Client: A lone phenylalanine on a glutamine-rich helix is the only aromatic residue at this site on prefoldin subunit beta. What does a minibinder need to fit there?

The target sequence is: MAENKLPEQQILMQFQAYQEQLQSILLQKENLRMQTLEMEKALEELEASKEKTAFKIVGPIMIKKTVDEIRTEMKERKESYELRVKTLNAAEERVSKKLKEMEDEIRKLVGK

The starting binder, 73 residues long, is: DEEAEAIARFRAAFAKVIEAIAKNPSNDILESLVKELTPQAEQILKSLNDGQGRRRMRSALRTLRFLERLLDD

Here is the predicted structure of the unmutated complex.
Amino acid sequence: MAENKLPEQQILMQFQAYQEQLQSILLQKENLRMQTLEMEKALEELEASKEKTAFKIVGPIMIKKTVDEIRTEMKERKESYELRVKTLNAAEERVSKKLKEMEDEIRKLVGK
Amino acid sequence: DEEAEAIARFRAAFAKVIEAIAKNPSNDILESLVKELTPQAEQILKSLNDGQGRRRMRSALRTLRFLERLLDD
Repeated sequence: MAENKLPEQQILMQFQAYQEQLQSILLQKENLRMQTLEMEKALEELEASKEKTAFKIVGPIMIKKTVDEIRTEMKERKESYELRVKTLNAAEERVSKKLKEMEDEIRKLVGK
Repeated sequence: DEEAEAIARFRAAFAKVIEAIAKNPSNDILESLVKELTPQAEQILKSLNDGQGRRRMRSALRTLRFLERLLDD
């Protein structure tokens, strides 16, 4: 891979690189989805407990906070994750389109 | 390490597929090479624990499966 002497080799290497990029995007989206679900579940349990305070873990420490503070922070973080997912969706669309274009290029290489 | 040797062998064989495409071989030769490599990639992926290595092998497998479909048509 350090030395690429053939145009066909360059196309296939780029194709594989875009495939790896797509896999990375999909993994990042899944991780964000899982974190969002965990936050939603934690909030549901907090509301059901009817407690007025809970603890937020910040690195090596735990900080006591009201349920209202936790709710606000979780909602803001969920919105941030949703925005990041939208950015990843746009990137996914661009990479997928490029991959389809490269499939056409590879088809021509093999069809010769 | 047995895993490392299998990966190295697979990569050397995959380079031959790339060279074959560049030389414009018959579809039968290219198809034979691709069909030989696909199960090797699947076997390596089944045992591979390294996240980056898994991503690269999955990409190679998708490329081989794409070529296989293309050559069948």

Consultant: Every structure and binding effect here is computed, not measured. Each mutant is made from and compared with the template, the best design so far.

Client: What does R55V do, in the binder's third helix?

Consultant: It is predicted to boost binding, and this mutant becomes the template. The starting design has no reliable placement on the target, whereas V55 rests against target E20, Q23, S24 and L27. A compact nonpolar side chain probably suits the leucine and the neighbouring side-chain carbons better than a long, charged arginine.

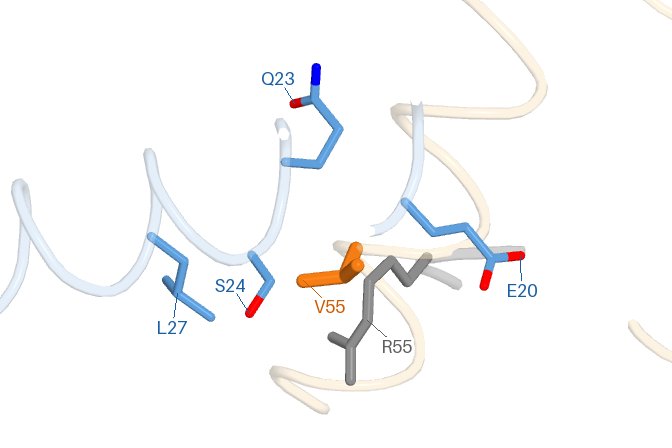
R55V beside target E20, Q23, S24 and L27, with the old side chain gray, the new one orange and target residues blue. Only one of the repeated predictions is pictured each time, with dashes for its possible hydrogen bonds; the text counts only contacts that most of the models share.

Client: And F66S, further along that helix?

Consultant: Predicted affinity is far lower. F66 lies against target F15, E103 and I106, and with serine the binder has no convincing position. Serine is presumably too small and polar to cover this largely hydrophobic patch.

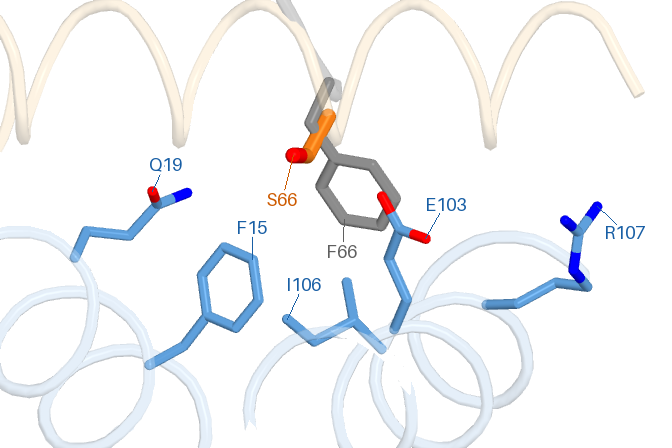
F66S with target F15, Q19, E103, I106 and R107.

Client: What about L70Y, one turn later?

Consultant: It is predicted to destabilize the complex severely. L70 nestles against target I106, R107 and V110, but the tyrosine mutant cannot be placed reliably. The larger, rigid ring and its hydroxyl may not fit where leucine does.

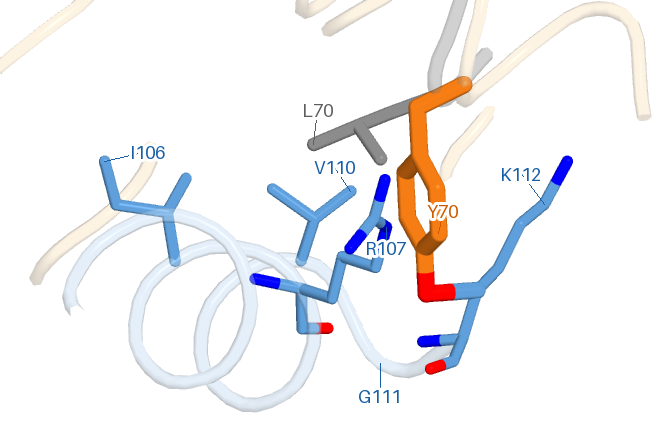
L70Y with target I106, R107, V110, G111 and K112.

Client: Suppose S59E and L67R come together, both in helix 3?

Consultant: The pair is predicted to diminish binding greatly. In the template, S59 sits against target Q19 and E20, while L67 grazes target I106 and V110. The mutant has no well-defined binding mode. Glutamate could be crowded or repelled by target E20, and arginine brings charge near hydrophobic residues, but the blame cannot be apportioned.

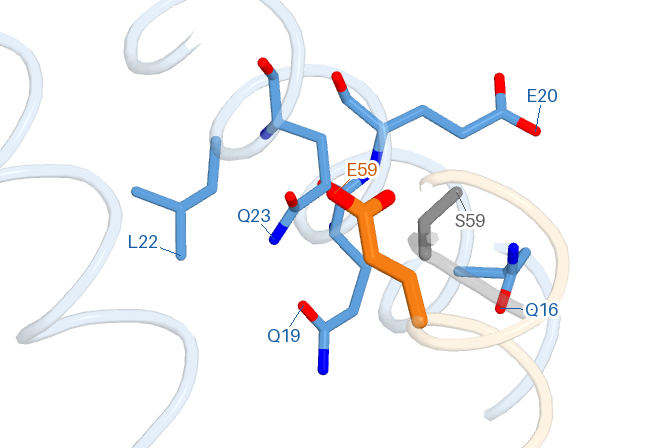
S59E, laid onto the earlier design's pose, with target Q16, Q19, E20, L22 and Q23.

Client: How does E19K fare, in the binder's first helix?

Consultant: It is predicted to be harmless, with no real gain, so the template keeps glutamate. Either side chain only brushes target Q9, which may be why reversing the charge matters so little.

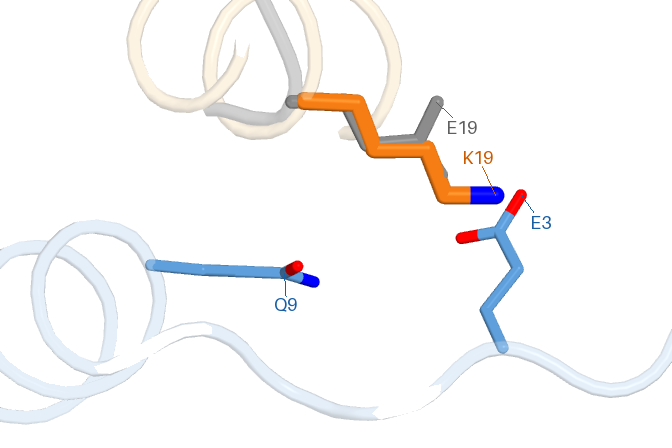
E19K with target E3 and Q9.

Client: What happens with S59Y alone?

Consultant: It is predicted to be very harmful. Serine fits against target Q19 and E20, and tyrosine leaves the binder without a dependable position. The two helices likely approach too closely here to admit a bulky ring.

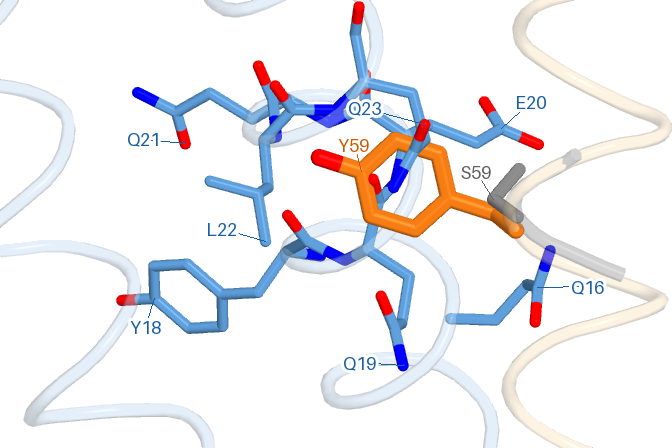
S59Y, laid onto the earlier design's pose, with target Q16 and Y18 through Q23.

Client: And I21M, in helix 1?

Consultant: Predicted affinity is higher, and M21 joins the template. Both side chains lean on target L12, but the binder's loop residue P25 now also meets target V110. Flexible methionine may preserve the hydrophobic contact while letting the adjoining loop settle closer.

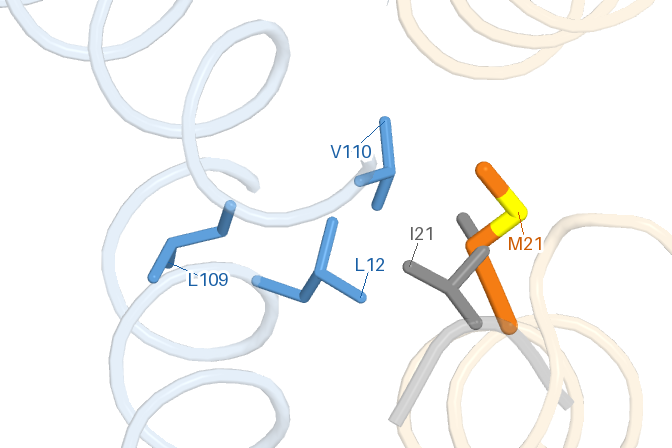
I21M with target L12, L109 and V110.

Client: What does L70E do?

Consultant: It is predicted to diminish binding, so leucine stays. In this template L70 contacts target R107, V110 and K112. Glutamate retains only R107, with which it forms a salt bridge. Elsewhere, binder I18 gains target L12 and M13, and binder L71 picks up target V110 as binder P25 loses it. The charge pair and the new contacts apparently do not replace leucine's broader packing.

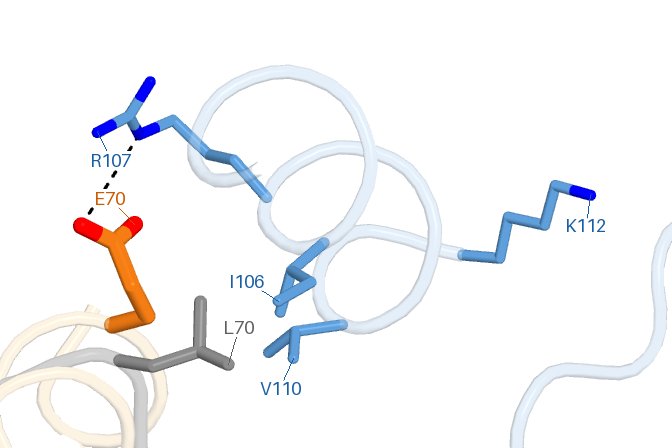
L70E with target I106, R107, V110 and K112.

Client: How about I18L, in helix 1?

Consultant: It is predicted to stabilize the complex and is carried forward. Isoleucine and leucine both merely skim target L12, so the contacts do not explain the gain.

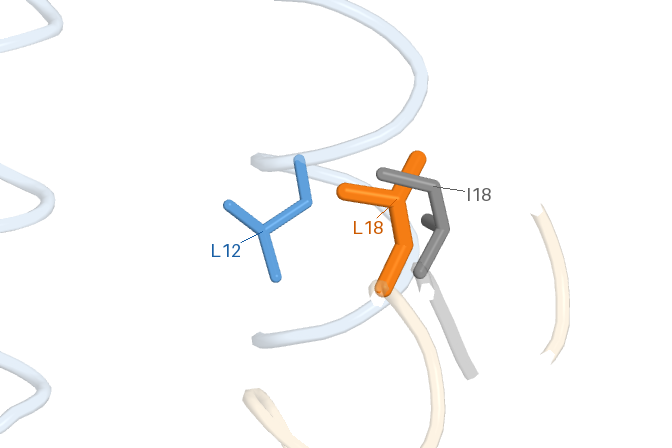
I18L with target L12.

Client: And R62I, in the middle of helix 3?

Consultant: Predicted affinity is about unchanged, and the template keeps arginine. R62 lies along target Q19 and hydrogen-bonds to it. Isoleucine gives up that bond but presses against both Q19 and Q23 of the target, while binder M21 loses its contact with target L12. The wider local packing may offset those losses.

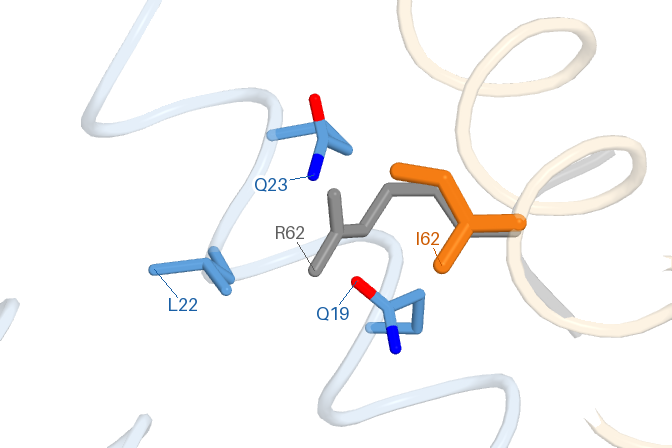
R62I with target Q19, L22 and Q23.

Client: What if S59R is combined with F66M?

Consultant: Together they are predicted to destabilize the complex greatly. The template holds S59 against target Q19 and E20, and F66 against target F15, E103 and I106; the mutant yields no trustworthy arrangement. Arginine may be too large and methionine a poor substitute for a flat ring, but neither mutation is tested alone.

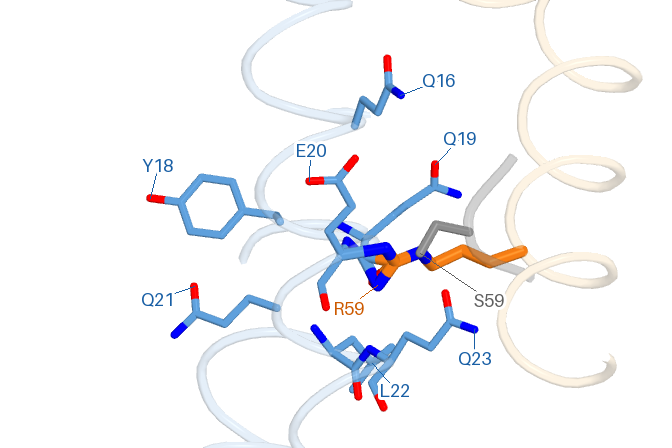
S59R with target Q16 and Y18 through Q23.

Client: What about S59G?

Consultant: Predicted affinity is lower, so serine remains. Its packing against target Q19 and E20 gives way to glancing contact with target Q16, Q19, E20 and Q23. Binder L18 gains target L12 and binder R56 gains target E20, but binder P25 and V55 lose target V110 and L27, respectively. Glycine may fit while seating the helix less snugly.

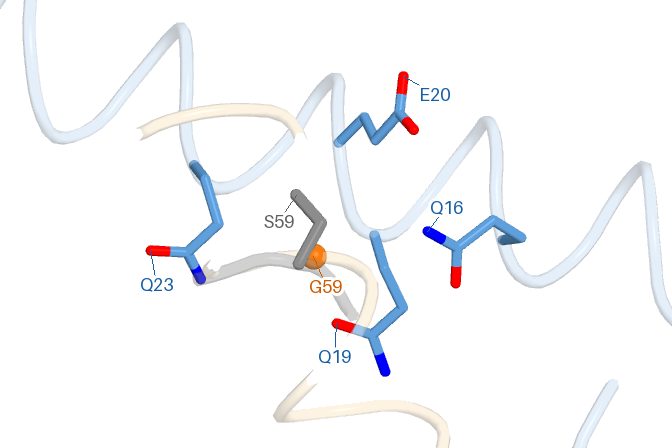
S59G with target Q16, Q19, E20 and Q23.

Client: And R56G, also in helix 3?

Consultant: It is predicted to be harmless, though it brings no advantage and is not kept. R56 only just reaches target E20, and glycine makes no persistent contact with the target. Despite the opposite charges, that pairing seems to contribute little.

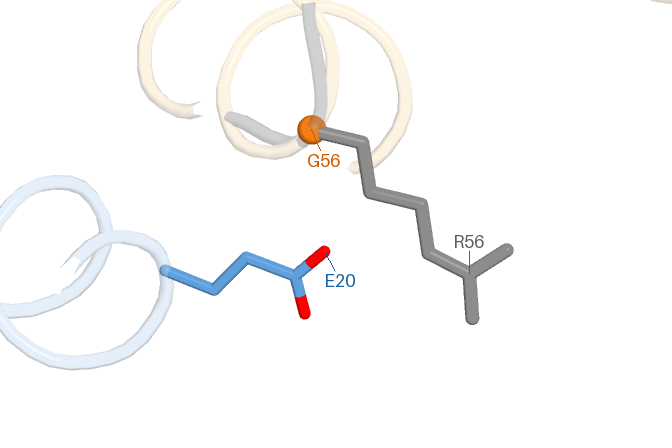
R56G with target E20.

Client: How does E19K do alongside A60M, in helix 3?

Consultant: The pair is predicted to boost binding, and both enter the template. Before and after, binder position 19 grazes target Q9 and binder position 60 grazes target Q16. Binder V55 also loses target E20, so the contacts leave the gain unexplained. E19K alone is neutral on an earlier template, which hints at A60M or the combination, but no mutant isolates A60M.

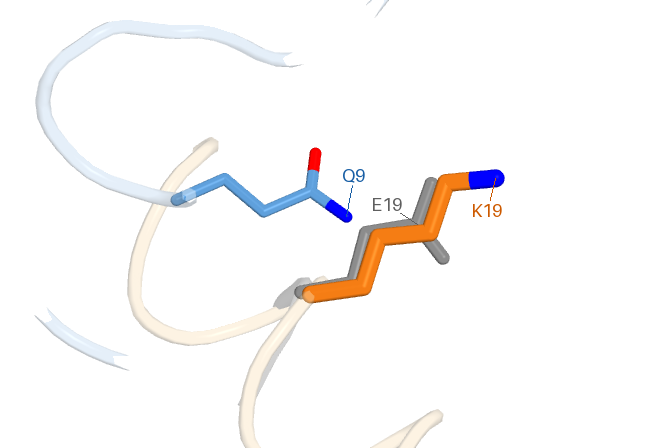
E19K with target Q9.

Client: What does R62N do?

Consultant: It is predicted to be harmful, and arginine stays. The hydrogen bond and packing with target Q19 dwindle to faint contact with target Q19 and Q23. Binder L18, A22 and L70 gain target L6 or nearby hydrophobic partners: L12, L6 and I106, respectively. Meanwhile binder A22, P25 and L70 lose target E8, V110 and K112, respectively. Since isoleucine is tolerated here, lost packing probably matters more than lost charge or hydrogen bonding.

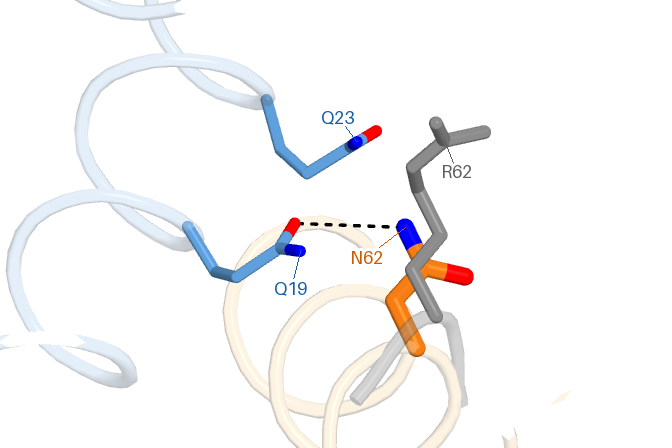
R62N with target Q19 and Q23.

Client: And S59G on the current template?

Consultant: Predicted affinity is about the same, and the template keeps serine. S59 now hydrogen-bonds to target Q16 as well as resting on target Q19 and E20, while glycine only brushes those three and target Q23. The contacts do not show why glycine is tolerated now and not earlier; its cost seems to depend on the surrounding sequence.

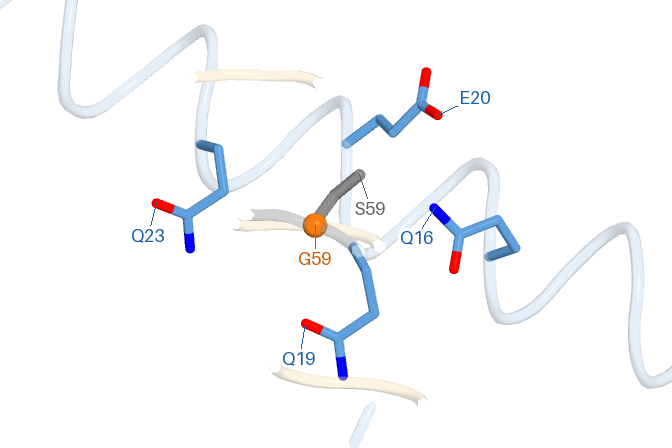
S59G with target Q16, Q19, E20 and Q23.

Client: Which design comes out best overall?

Consultant: The one carrying I18L, E19K, I21M, R55V and A60M. Its predicted affinity is far higher than the starting design's, and its interface is modelled with confidence.

Its sequence is: DEEAEAIARFRAAFAKVLKAMAKNPSNDILESLVKELTPQAEQILKSLNDGQGRVRMRSMLRTLRFLERLLDD

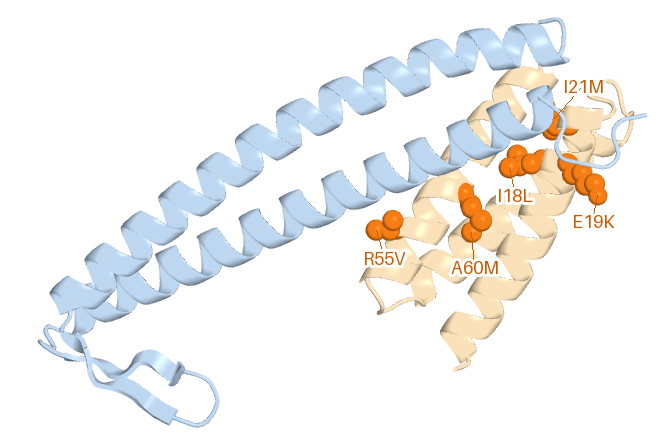
The whole final complex, with the target pale blue, the binder pale orange and the side chains that differ from the start as orange spheres.

Client: So what does this target want from a binder?

Consultant: The predictions favor an interface carried by helix 3, with nonpolar side chains at both ends. At one end, binder V55 meets target Q23, S24 and L27. At the other, the binder's aromatic F66 covers target F15, E103 and I106, and its aliphatic L70 meets target R107, V110 and K112.

Between them, the binder engages the target's glutamines. Binder S59 and T63 hydrogen-bond to Q16, with T63 also against target F15, while binder R62 bonds to Q19 and binder R58 lies along Q23. The models prefer a small residue at binder position 59, most consistently serine, and one able to pack against target Q19 at position 62, either arginine or isoleucine.

Helix 1 and its loop add support: binder F14 on target Q16, binder M21 on target L12, binder A22 on target E8 and Q9, and binder P25 on target V110. Methionine at binder position 21 and leucine at 18 are favored over isoleucine, and K19 with M60 is favored as a pair.

The predictions argue against bulk at binder position 59, asparagine at 62, serine at 66, and tyrosine or glutamate at 70, even when that glutamate makes a salt bridge.